Side chains at the interface of a minibinder and GDP-mannose pyrophosphatase

The target was a GDP-mannose pyrophosphatase from the Bacteroidota/Chlorobiota group: MYRKYQKVSEKIVESNPYWDYRVDEYILPNLKQGKYYYVHTPGSAMVIPILDEKFVMTNQYRYLNRKMSLEFPGGGLKPDYSLRENAHLELKQETGYVAGELIEIGQFNPCNGLTDEICYVFLAKNLELSKQDLDESEEISPILLSKSEIESKIKKGEIWDGMTLASWSLYLALQEF

The starting design was a helical minibinder of 63 residues: RRRAIAGLSPEQKRLFRKLMRLYRQAKRGFKSKADKKEFRRQVYEITDADPELGRLYVRFLLL

Modelled complex:
């Protein structure tokens, strides 16, 4: 006997290195069988890195929107690493920094109607630039912004990445306004 | 400080006091990489198990 919202079956329609397109069959509220089409990911991590009183961000080209995007570092989870290990790697790879402390401060789903993805947000403190990555970081140009500079860029629409905006919202919630 | 920990359970208060001791030790500096690694292990043991304590700890890190 099936209950409403009970999953009956799942099917991976197509996979790529980053996510699956899936279709579940499940029980609708009227107790008939329906389908839900979605993107399945292993999840993601975002890091809010704080160097003194400034925030370390990246500027990268986003192919889908054909424009530059000012973002906090982050990326998709690799299953062989813990959540914190993933956050550490993303921070190091995208900015060259390693954190003395890396603490989870919250999580969010980037698009509830489309995906089951959960993004885990970490705050990074006591940053040090990796000595080995100094030679590589000459081609990595992290951008340091104050809180007021970030807020101004959000107000003007210059920071437009949803993952970055959601992460910022979680950071602000710690401040209690 | 009292206002920040009001509403925590007795066990949470005990663990938060441990976090604050670890924080104060870290401010004095570490003698070795091994001590720094052990500090992180102890902090993460608490903050991973209790996200509320993790967020409270971060609020003190940001002061």

The site on the target centered on a hydrophobic patch, formed by strand residues I103, I105 and L123 and helix residues Y171 and L174. Around it lay the charged side chains of R84, E101, K125 and E128 and the accessible backbone of G100 and L102. The binder met this surface with its third and fourth helices. All structures and outcomes described here were computed, and none was tested by experiment.

Each mutant was made from the best design so far, called the reference, and compared with it. The starting design was the first reference, and all mutations were in the binder.

The first mutant, R40D, reversed the charge of a helix 3 residue that only grazed target G100. The mutation was predicted to diminish binding. The aspartate also grazed G100, while binder K36 gained a hydrogen bond to the G100 backbone and binder T47 lost its packing against target I103. These small shifts did not clearly explain the result.

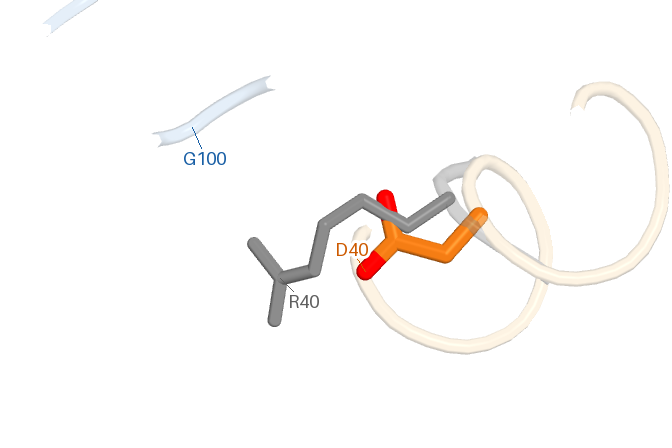
R40D beside target G100, with the old side chain in gray, the new one in orange and the target in blue. Only one of the repeated predictions is pictured each time, with dashes for its possible hydrogen bonds; the text follows the consensus of the predictions, so the two can differ.

The next mutant combined V43A in helix 3 with L61V in helix 4. V43 had brushed target E101 and I103, and L61 had rested against E101. Together the mutations diminished predicted binding. Neither smaller side chain kept a steady contact, and binder L62 moved from target L123 and Y171 toward E101 and K125. Lost packing was a likely cause, although the effects of the two mutations could not be separated.

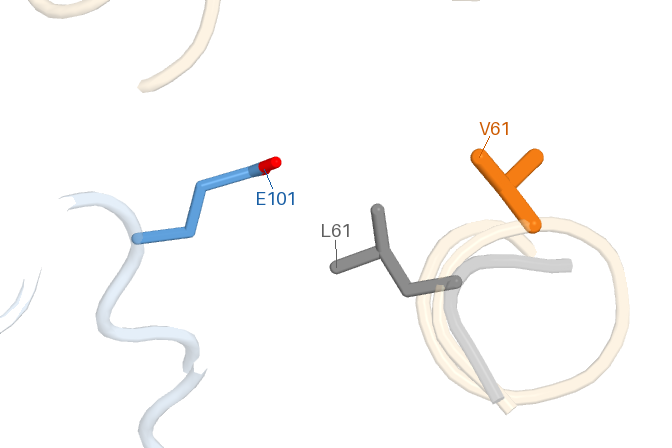
L61V, shown with target E101.

Y44V put a small, branched side chain in place of a helix 3 tyrosine that lay against target R84 and I103 and hydrogen-bonded to the backbone of L102. Binding was predicted to diminish sharply. The binder could no longer be placed on the target with confidence, perhaps because valine has neither the reach nor the polar group of tyrosine.

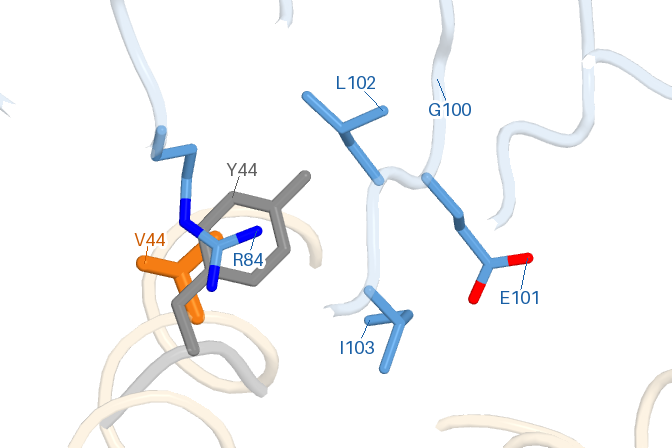
Y44V among target R84, G100, E101, L102 and I103.

Y44D replaced the same tyrosine, next to target R84, with an acidic residue. This also greatly diminished predicted binding, and no reliable binding mode emerged. Although aspartate can pair with arginine, it is short, and its charge may have been unwelcome near target E101.

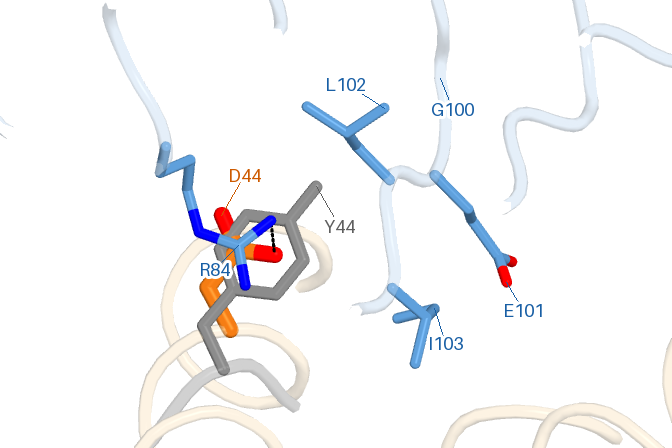
Y44D with target R84 and the stretch from G100 to I103.

In K36E, a helix 3 lysine that formed a salt bridge with target E128 became a glutamate. The prediction was for diminished binding. E36 found no steady partner on the target, as might be expected when one member of an ion pair takes on the charge of the other.

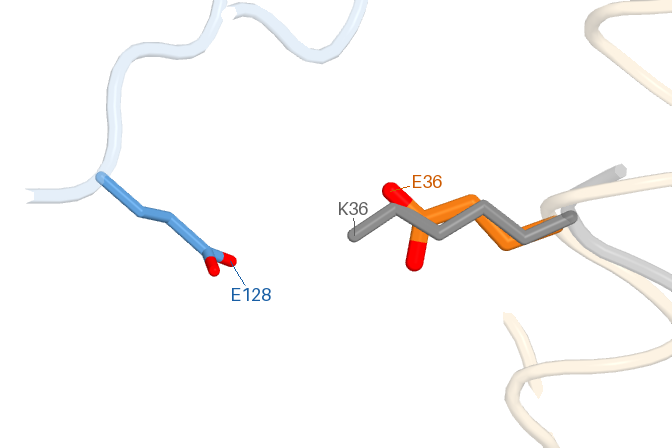
K36E and target E128.

Helix 3 also carried D48, which formed a salt bridge with target R84. The mutation D48W was predicted to diminish binding severely, and it left the position of the binder uncertain. Tryptophan removed the complementary charge, and its bulk may have been a further burden.

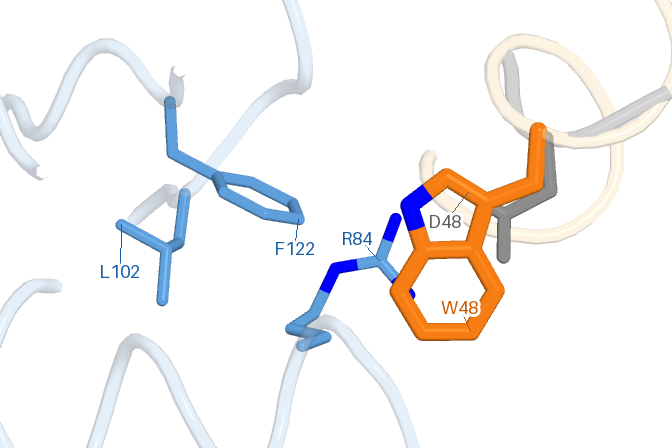
D48W superimposed on the pose of the reference, with target R84, L102 and F122.

L62F enlarged a helix 4 leucine that nestled against target L123 and Y171. Predicted binding diminished. The ring kept L123 but left Y171, lying instead against target E101, A124 and K125, and the backbone of F62 hydrogen-bonded to K125. Binder L63 reached L123, but binder T47, Y57 and R59 lost their packing against I103, E101 and L174, respectively. The larger residue seemed to gain local contacts at the expense of the wider fit.

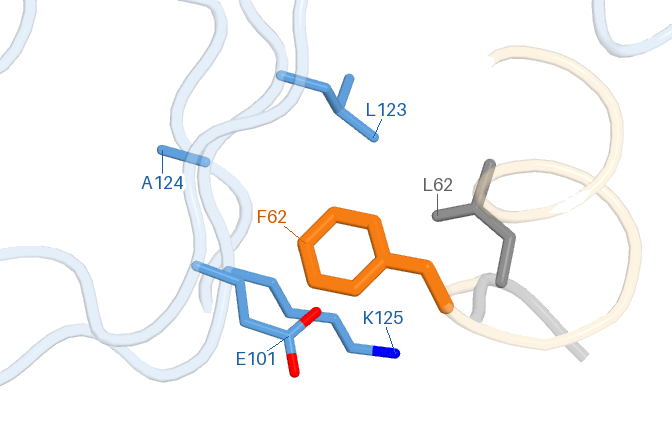
L62F with target E101, L123, A124 and K125, the old binder superimposed on the new pose.

Y57Q altered a helix 4 tyrosine that hydrogen-bonded to target E101 and leaned on both E101 and I103. The mutation was predicted to diminish binding greatly. No dependable arrangement of the complex was found. Glutamine can donate a hydrogen bond, but it probably could not cover I103 as the ring had.

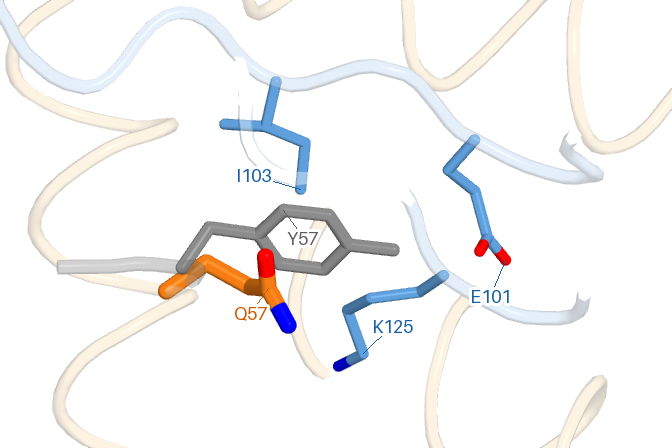
Y57Q near target E101, I103 and K125.

Y44N placed a neutral amide where tyrosine had contacted target R84, I103 and the L102 backbone. It diminished predicted binding, though less than valine or aspartate had. N44 packed against R84 and hydrogen-bonded to it, but did not reach L102 or I103. Meanwhile, binder L62 took over the packing against target L174 from R55 and R59. An uncharged polar group apparently preserved part of the role of tyrosine, while the rest required a longer side chain.

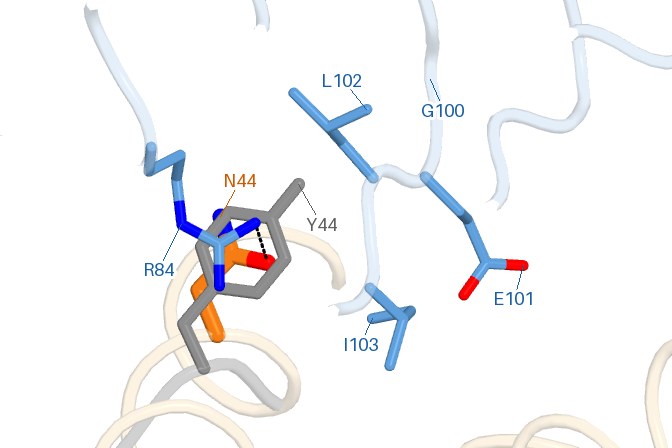
Y44N, shown with target R84, G100, E101, L102 and I103.

Y57M and L61F were made together in helix 4, where both original residues touched target E101 and Y57 also touched I103. The pair was predicted to diminish binding. M57 retained only I103, and F61 made no lasting contact. Binder R40 and Y44 gained hydrogen bonds to the target G100 backbone, but binder F39 lost E101, and L62 left target L123 and Y171 for E101. That departure from the hydrophobic patch may have been costly, but neither mutation could be blamed alone.

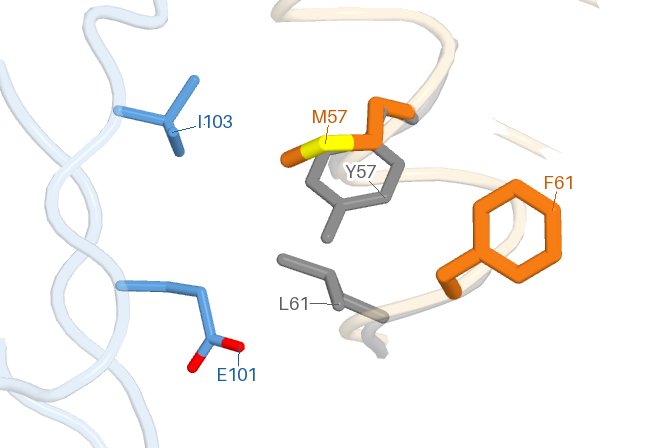
Y57M and L61F with target E101 and I103.

D48L exchanged the aspartate paired with target R84 for a nonpolar residue of similar shape. Predicted binding was strongly diminished, and the binder had no well-defined placement. Since leucine and the much larger tryptophan fared alike, loss of the salt bridge was a more likely explanation than size.

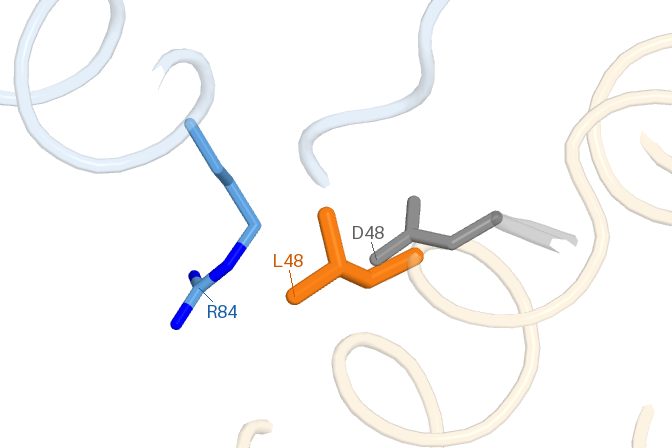
D48L beside target R84.

F39Y added a hydroxyl group to a helix 3 ring that rested on target E101. This mutation was predicted to boost binding, and the mutant became the reference. Y39 kept the packing and formed a hydrogen bond to E101. Binder Y57 gave up its own hydrogen bond to E101, and Y44 and T47 drew away from target I103. The new bond, made from a ring already in position, presumably outweighed these losses.

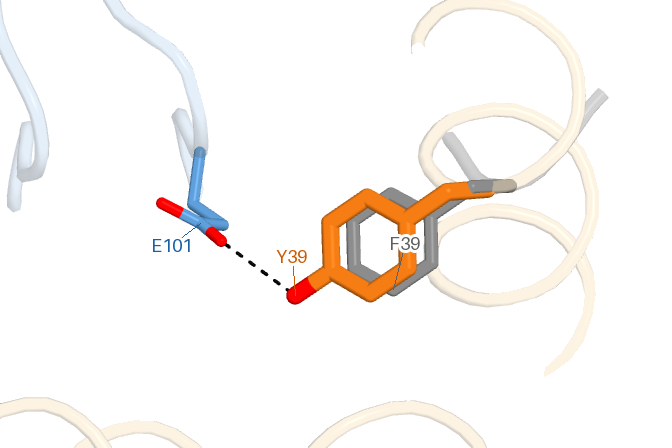
F39Y and target E101.

On this background, A26M lengthened a helix 2 residue that had no steady contact with the target. The result was a predicted boost in binding, so M26 joined Y39 in the reference. The methionine only brushed target E101 and N126, and binder R59 lost its packing against target L174. The longer side chain may have filled space at the rim of the interface, but such light contact was not a firm explanation.

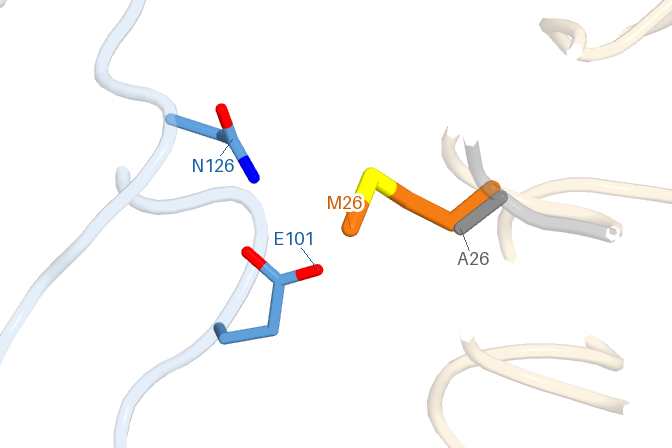
A26M near target E101 and N126.

The next mutant carried R1M and R40Q. R1, in the loop at the N terminus, had no regular partner on the target, whereas R40 by then lay against target G100. The combination boosted predicted binding, and both mutations were carried forward. M1 grazed target F177, and Q40 hydrogen-bonded to the G100 backbone. A neutral amide may suit that backbone better than arginine or the shorter, charged aspartate tried earlier, but the contribution of Q40 was not isolated from that of M1.

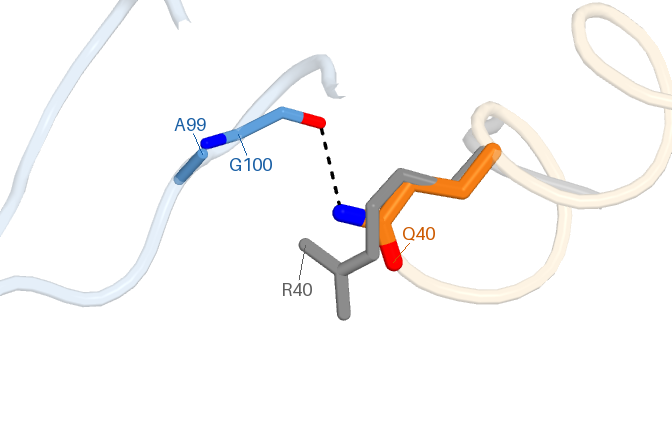
R40Q with target A99 and G100.

Y39F restored phenylalanine where tyrosine both packed against target E101 and hydrogen-bonded to it. The reversion was predicted to diminish binding, and Y39 was retained. F39 kept only the packing, while binder Y57 regained its hydrogen bond and packing with E101. That this did not compensate supported the inference that position 39 was the better place from which to donate the bond.

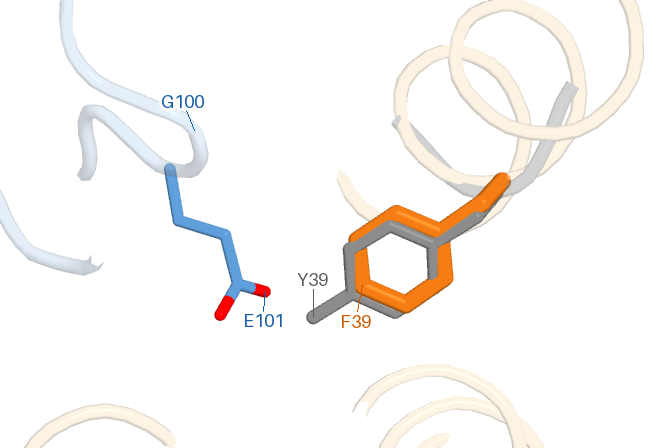
Y39F beside target G100 and E101.

L61D introduced an acid in place of a helix 4 leucine that, in the reference, lay against target E101 and K125 and hydrogen-bonded to K125 through its own backbone. Predicted binding diminished steeply. Those interactions disappeared, and the aspartate sat close to the negative charge of E101. Repulsion probably compounded the loss of packing.

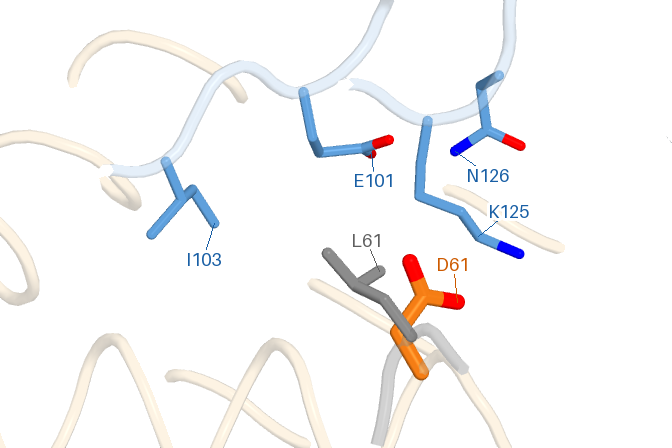
L61D among target E101, I103, K125 and N126.

The best design overall therefore carried R1M, A26M, F39Y and R40Q. Together these mutations were predicted to boost binding greatly over the starting design, and the interface was modelled with confidence. Its sequence was: MRRAIAGLSPEQKRLFRKLMRLYRQMKRGFKSKADKKEYQRQVYEITDADPELGRLYVRFLLL

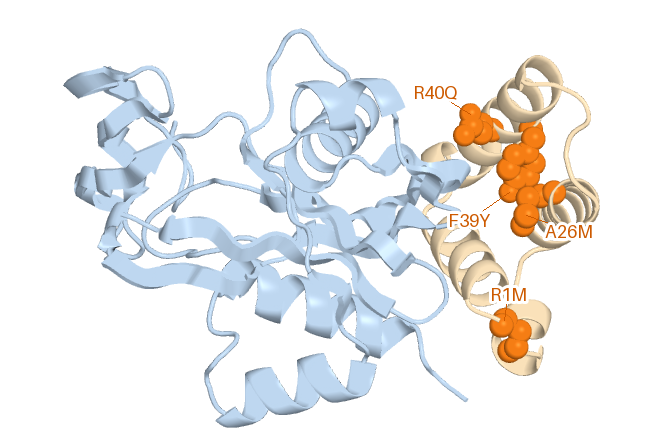
The whole final complex, with the target in pale blue, the binder in pale orange and the side chains that differ from the start as orange spheres.

For this target, the predictions favored a binder whose helix 3 satisfied the polar border of the site. They preferred aspartate at position 48 opposite target R84, lysine at 36 opposite E128, and tyrosine at 44 to span R84 and the L102 backbone. Tyrosine at 39 supplied a hydrogen bond to target E101, and its advantage over phenylalanine appeared in both directions of substitution. Methionine at 26 in helix 2 was also favored, as was glutamine at 40 in combination with methionine at 1, for less certain reasons.

On helix 4, the predictions favored close coverage of the hydrophobic patch, with tyrosine at 57 over target I103 and leucine at 62 against L123 and Y171, beside a leucine at 61 against E101 and K125. Binder V58 sat on I103, I105 and L123, and R55 and R59 engaged L174, although these positions were never varied. The changes to avoid were removing the acid at 48, reversing the charge at 36, replacing the tyrosine at 44 or 57 with a smaller residue, enlarging L62 to phenylalanine, and placing aspartate at 40 or, especially, at 61 next to target E101.